Mutational analysis of a minibinder against Stage V sporulation protein S

Target, Stage V sporulation protein S: MEVLKVSAKSQPKSVAGAIAAVLREKGAVEVQAVGAGAVKQSVKSIAIARGYVAPNGIDLVCIPAFSKIAIEDEERTAIKFQLESR

Starting minibinder, 76 residues: SAEAAVKEFFRLLARVKEAQEKAILVIRLLLQLSDKQTIEARPIFEREQAEFYKRHPPGSRLGRISDGSYEALFGQ

The predicted pose of the binder on its target:
Amino acid sequence: MEVLKVSAKSQPKSVAGAIAAVLREKGAVEVQAVGAGAVKQSVKSIAIARGYVAPNGIDLVCIPAFSKIAIEDEERTAIKFQLESR
Amino acid sequence: SAEAAVKEFFRLLARVKEAQEKAILVIRLLLQLSDKQTIEARPIFEREQAEFYKRHPPGSRLGRISDGSYEALFGQ
Repeated sequence: MEVLKVSAKSQPKSVAGAIAAVLREKGAVEVQAVGAGAVKQSVKSIAIARGYVAPNGIDLVCIPAFSKIAIEDEERTAIKFQLESR
Repeated sequence: SAEAAVKEFFRLLARVKEAQEKAILVIRLLLQLSDKQTIEARPIFEREQAEFYKRHPPGSRLGRISDGSYEALFGQ
């Protein structure tokens, strides 16, 4: 599974382009976001990505869940967005 | 308001039965708040979380979900 890490400073159009590329190539991608800013940027990016892949006939679906990730040897709780073509 | 959104979050959290619901509640809360309100929400969340722990201690299932929600929202 391809994983994209998003931060509060990520550019939504750039992230959306990366999402679209992976969906076209592999059919699924996971987005990881830690903190409110990253989560907001992720949602924006996913919404933009839907528009990028719609002309290809891809119906992007999103399943959010909590995830644990390691940052600097500490376990942190993140939100992951499982993105799939339907 | 930030206070109303946080209070609603905890009302809904008390009824969570499935893991998928908790992530959706966190996202729902964030989408209700501007960037300024999100900053204001941290102390409000902490206050409401303390009240929530009286009924759902940190070691309980809902207490742990509350802990995870805080980390997901306000972690670095």

All structures and binding effects were predicted from modeled interfaces, and none was measured.

(1) Modeling suggested that, upon K22F/L33Q/L73N, the binder lost much of its affinity relative to the starting design, which served as the initial baseline. In that design, binder K22 in helix 2 rested against target F66, while the backbones of binder L33 in a loop and L73 in helix 4 formed hydrogen bonds with target K40 and A36, respectively. The candidate could not be placed reliably on the target, so its contacts were unknown, and the loss could not be assigned to any one mutation. The baseline was unchanged.

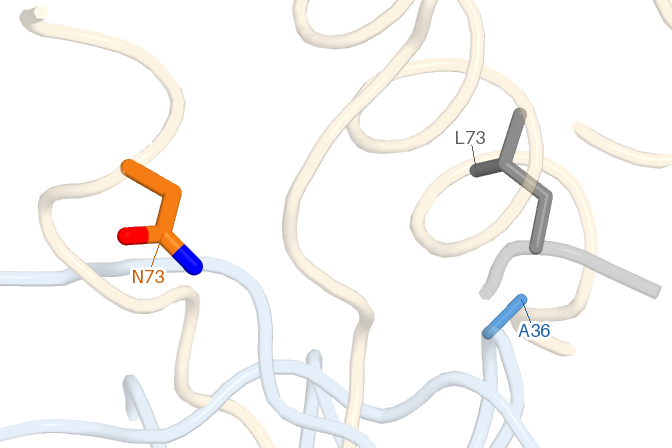
L73N near target A36, with the candidate laid onto the baseline pose, the old side chain in gray, the new one in orange and the target in blue. Each close-up shows one of several predicted models, with close polar atoms joined by dashes; the discussion ignores those that don't recur across predictions.

(2) Per the model, binding after G68Q moved upward relative to the baseline. Binder G68 in helix 4 had only grazed target F66 and T77, whereas the glutamine packed against F66. Binder A72 also gained contact with F66, although binder A23 and I27 lost their packing on target F66 and I79, respectively, and binder Q76 lost its backbone hydrogen bond to target R76. The added side chain probably helped by covering part of the aromatic ring with its methylene groups. G68Q was carried into the baseline.

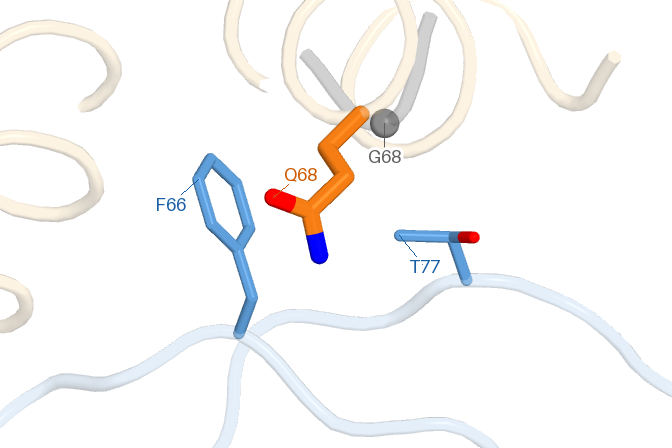
G68Q with target F66 and T77.

(3) The L73W candidate was set against the baseline, and its predicted binding was inferior. Binder L73 in helix 4 had both packed against target A36 and formed a backbone-to-backbone hydrogen bond with it. Tryptophan preserved only the hydrogen bond. Its large, rigid indole may have been hard to accommodate where the two main chains approached each other. The mutation was not kept.

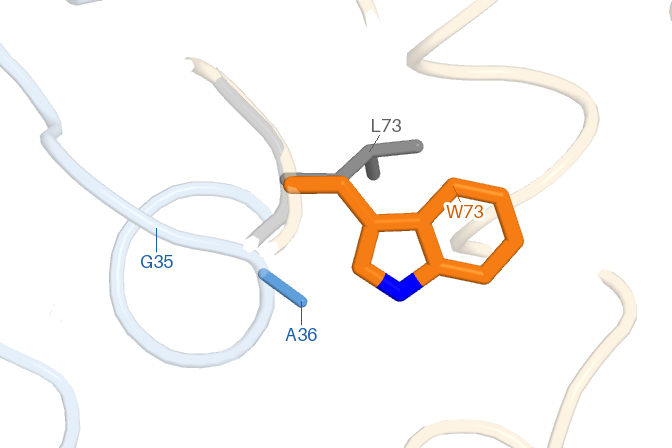
L73W with target G35 and A36.

(4) The binder was altered by Q20W, and its modeled grip on the target loosened. Binder position 20, in helix 2, made only marginal contact with target P64 as either glutamine or tryptophan. The larger hydrophobic side chain thus added no packing, but the contacts did not explain why it fared worse. Q20 was retained.

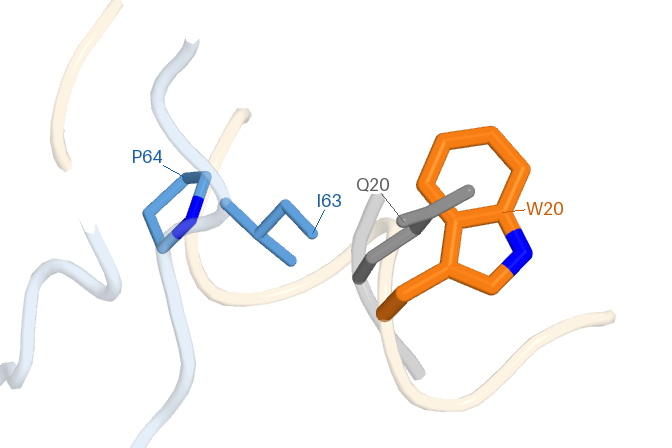
Q20W with target I63 and P64.

(5) Modeling suggested that G75W cost the binder a large part of its affinity. Binder G75, in the loop at the C-terminus, had lain at the edge of contact with target R76, and the candidate gave no dependable bound structure. Glycine needs little room and permits backbone conformations unfavorable for other residues, so tryptophan may have crowded or distorted the loop. The baseline kept G75.

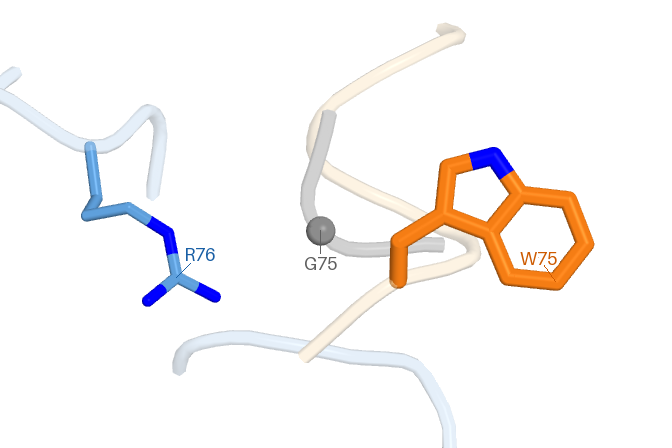
G75W near target R76, with the candidate superimposed on the baseline pose.

(6) Per the model, binding after I27M/L30M/A72M fell far below the baseline. In helix 2, binder I27 had packed against target P64 and F81, and binder L30 against target A36, V39 and K40. In helix 4, binder A72 had contacted target F66 and I79 and shared a main-chain hydrogen bond with target G35. The candidate's position on the target was uncertain. Methionine is also nonpolar, which suggested a problem of shape or length, although this candidate did not separate the mutations. None was adopted.

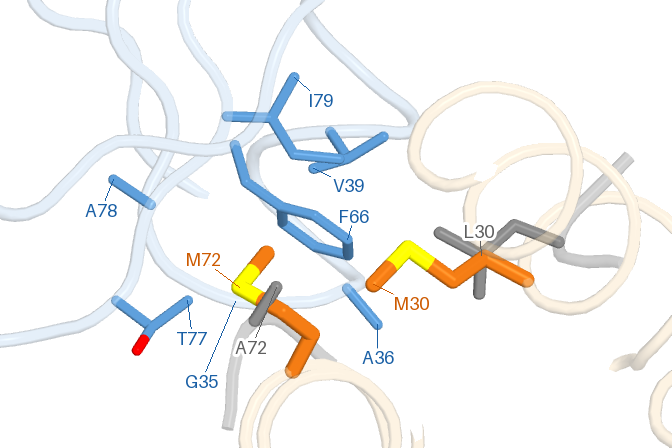
A72M and L30M with target G35, A36, V39, F66, T77, A78 and I79.

(7) The E71H candidate was compared with the baseline, and its predicted binding was essentially indistinguishable. Binder E71 in helix 4 had hydrogen-bonded to target T77 and packed against it, whereas histidine only brushed that residue. Since these contacts were given up without evident cost, they probably contributed little net stabilization, as is common for polar groups that interact equally well with water. E71 remained in the baseline.

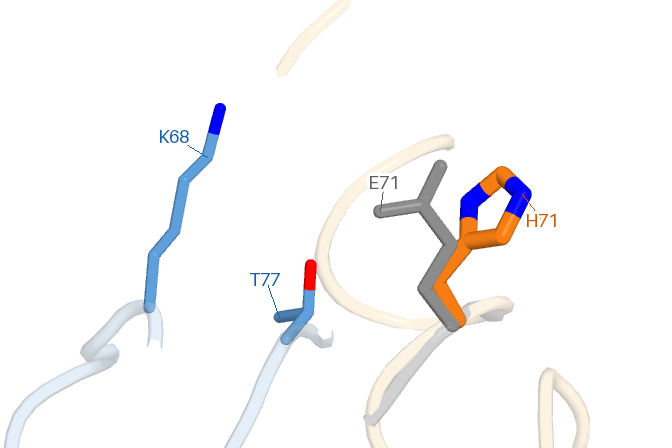
E71H with target K68 and T77.

(8) The binder was altered by A72E, and its predicted hold on the target weakened greatly. Binder A72 in helix 4 had sat against target F66 and I79, with its backbone bonded to that of target G35. No reliable complex emerged for the glutamate. A longer, charged side chain was probably ill suited to this close nonpolar site, where a carboxylate would have to shed its water. The mutation was discarded.

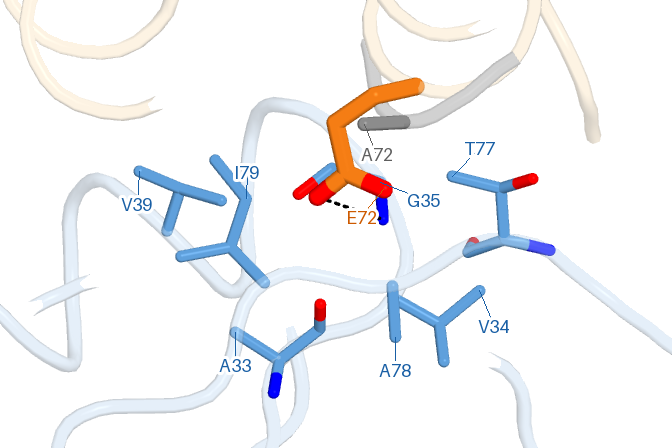
A72E with target A33, V34, G35, V39, T77, A78 and I79.

(9) Modeling suggested that, upon L73V, the binder retained about the same affinity. Valine kept the main-chain hydrogen bond from helix 4 to target A36 but lost the packing against it, and binder Q76 regained its backbone hydrogen bond to target R76. Because valine and tryptophan both gave up that packing, the earlier decline with L73W was more plausibly due to bulk. The baseline kept L73.

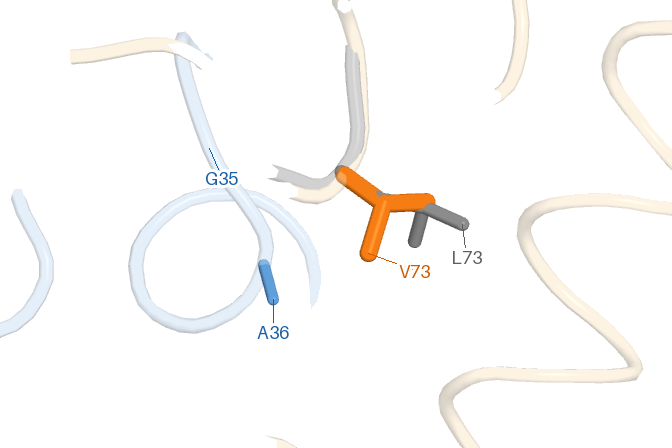
L73V with target G35 and A36.

(10) Per the model, binding after Q68Y moved downward relative to the baseline. Like the glutamine, tyrosine at this helix 4 position lay against target F66, and it also reached target K68. Binder A23 gained contact with F66 while binder K22 lost it. The extra reach brought no net benefit, perhaps because the rigid ring disturbed the packing around F66, though the contacts did not settle the cause. Q68 was retained.

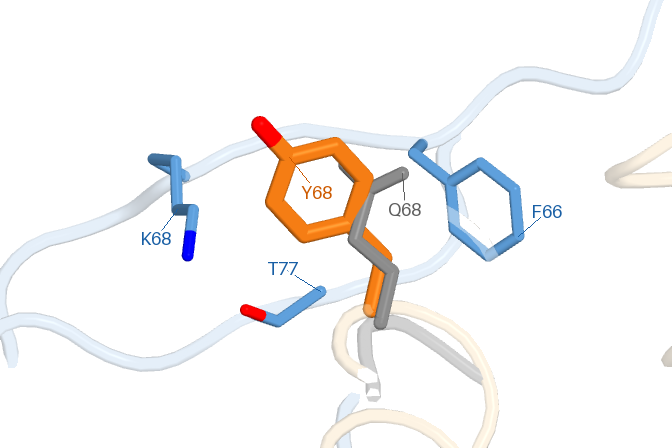
Binder Q68Y with target F66, K68 and T77.

(11) The I27M candidate was set against the baseline, and its computed binding was far inferior. Binder I27 in helix 2 had rested on target P64 and F81, whereas the methionine candidate could not be positioned with confidence. The compact, branched isoleucine probably fitted this hydrophobic patch better than a longer, flexible chain. I27M alone was therefore enough for a large loss like that of candidate 6, which left the effects of L30M and A72M unresolved. The baseline was unchanged.

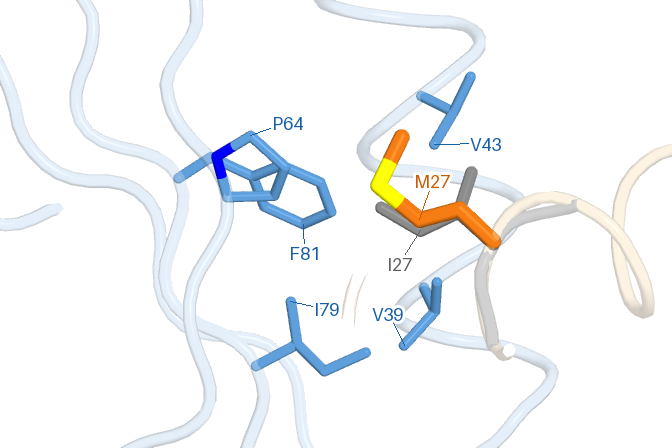
I27M with target V39, V43, P64, I79 and F81.

(12) The binder was altered by L30A, and its modeled grip on the target tightened greatly. Binder L30 in helix 2 had contacted target A36, V39 and K40, and alanine kept only A36 and V39. Nearby, binder I27 gained packing on target V39 and binder L31 on target K40, while binder T38 lost its hydrogen bond to K40. The smaller side chain may have let the helix settle against the target and engage its neighboring hydrophobic residues. L30A joined G68Q in the baseline.

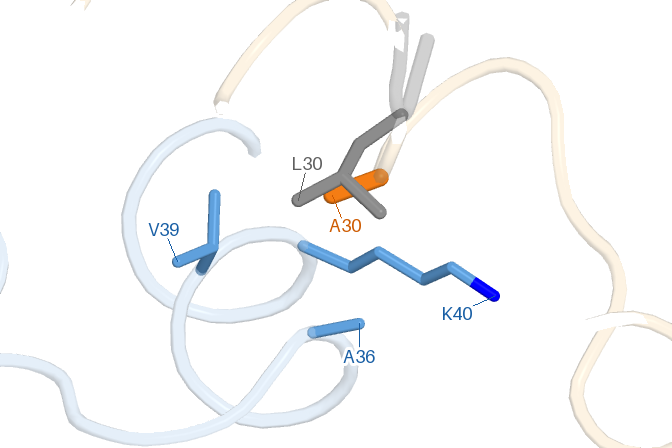
L30A with target A36, V39 and K40.

(13) Modeling suggested that, upon L73E, the binder's affinity dropped sharply. In this baseline, binder L73 in helix 4 engaged target A36 through a main-chain hydrogen bond, and the candidate yielded no trustworthy bound arrangement. Glutamate could in principle form the same bond, so that contact did not explain the result. Given the earlier tolerance of valine, the position probably favored an uncharged aliphatic side chain of moderate size, possibly to support the binder's own fold. L73E was not kept.

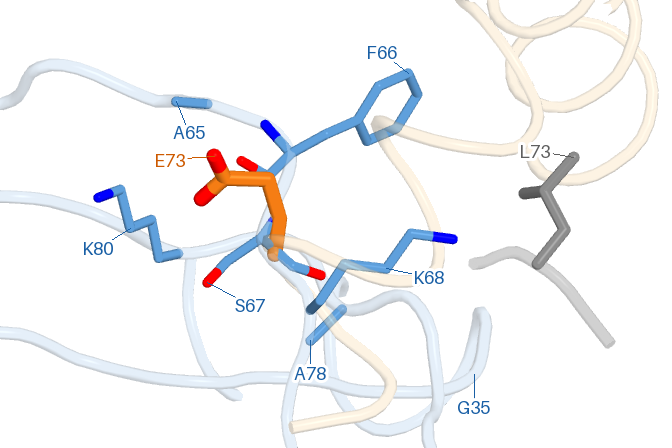
L73E with target G35, A65, F66, S67, K68, A78 and K80, the candidate being laid onto the baseline pose.

(14) Per the model, binding after Q68A moved steeply downward from the baseline. Binder Q68 in helix 4 had packed against target F66, and with alanine the binding mode was no longer well defined. A methyl group may have been too short to replace that packing. This was at most a partial explanation, because the starting design, which still carried L30, had a defined interface with glycine here. Q68 stayed in the baseline.

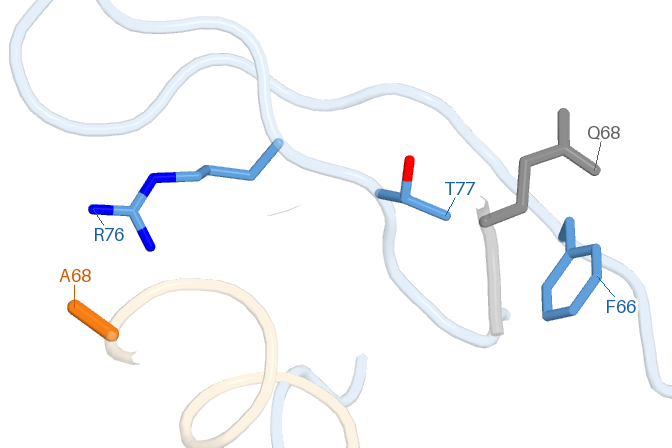
Q68A with target F66, R76 and T77, the candidate being superimposed on the baseline pose.

(15) The S34D candidate was compared with the baseline, and its predicted binding was about equal. Binder residue 34, in the loop between helices 2 and 3, only skimmed target K40 as either serine or aspartate. Placing a negative charge near the lysine produced no new salt bridge, consistent with the neutral outcome. S34 was retained.

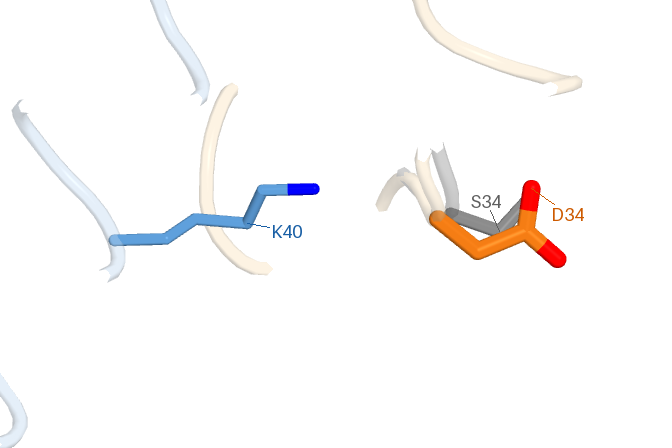
S34D with target K40.

(16) The binder was altered by K22G/T38V/S69A, and its predicted hold on the target tightened. K22G in helix 2 reduced packing against target F66 to a glancing contact. T38V in helix 3 turned marginal contact with target A36 and K40 into packing on A36, while binder position 69 in helix 4 stayed at the fringe of F66. In addition, binder A23 gained contact with F66, and binder Q20 formed a hydrogen bond to the backbone of target P64. Exchanging threonine's hydroxyl for a methyl may have suited the nonpolar A36, and removing the lysine may have let helix 2 adjust, but no mutation was tested alone. All three were carried forward.

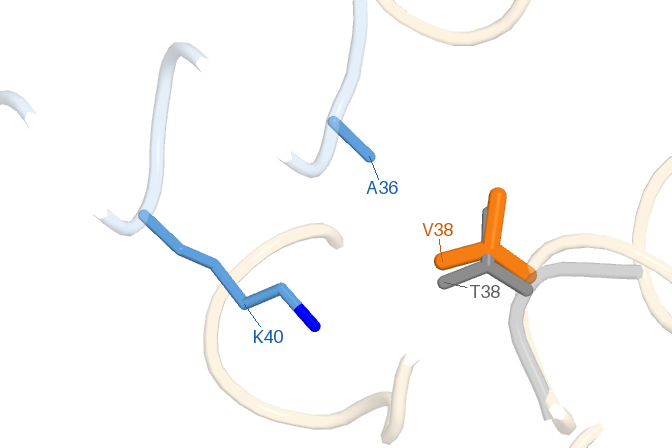
T38V with target A36 and K40.

The best design overall was candidate 16, which carried K22G/L30A/T38V/G68Q/S69A relative to the start. Its predicted binding was far better than that of the starting design, and its interface was modeled with confidence.

Final sequence: SAEAAVKEFFRLLARVKEAQEGAILVIRLALQLSDKQVIEARPIFEREQAEFYKRHPPGSRLGRISDQAYEALFGQ

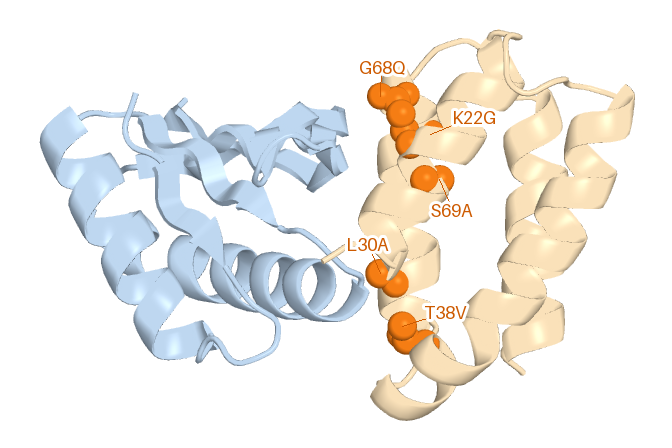
The whole final complex, with the target in pale blue, the binder in pale orange and the side chains that differ from the start as orange spheres.

The predictions favored a binder that covered the target's nonpolar surface with closely fitted, small or branched side chains. In helix 2, binder A23 and V26 lay against target F66, binder I27 against target V39, P64, I79 and F81, binder A30 against target A36 and V39, and binder L31 against target K40 and V43. Single mutations strongly favored isoleucine over methionine at position 27 and alanine over leucine at position 30. In helix 4, binder A72 and L73 formed main-chain hydrogen bonds with target G35 and A36, and the results pointed to a small nonpolar residue at 72 and leucine or valine at 73. At binder position 68, against target F66 and T77, glutamine outperformed glycine, alanine and tyrosine.

Around this core, binder V38 packed on target A36, binder D35 formed a salt bridge with target K40, and binder Q20, L33, E71 and Q76 hydrogen-bonded to target P64, K40, T77 and R76, respectively. Histidine at binder position 71 and aspartate at 34 were tolerated without gain. The predictions argued against glutamate at binder positions 72 and 73, tryptophan at 20, 73 and 75, and methionine at 27, and on the whole favored a close fit over added bulk.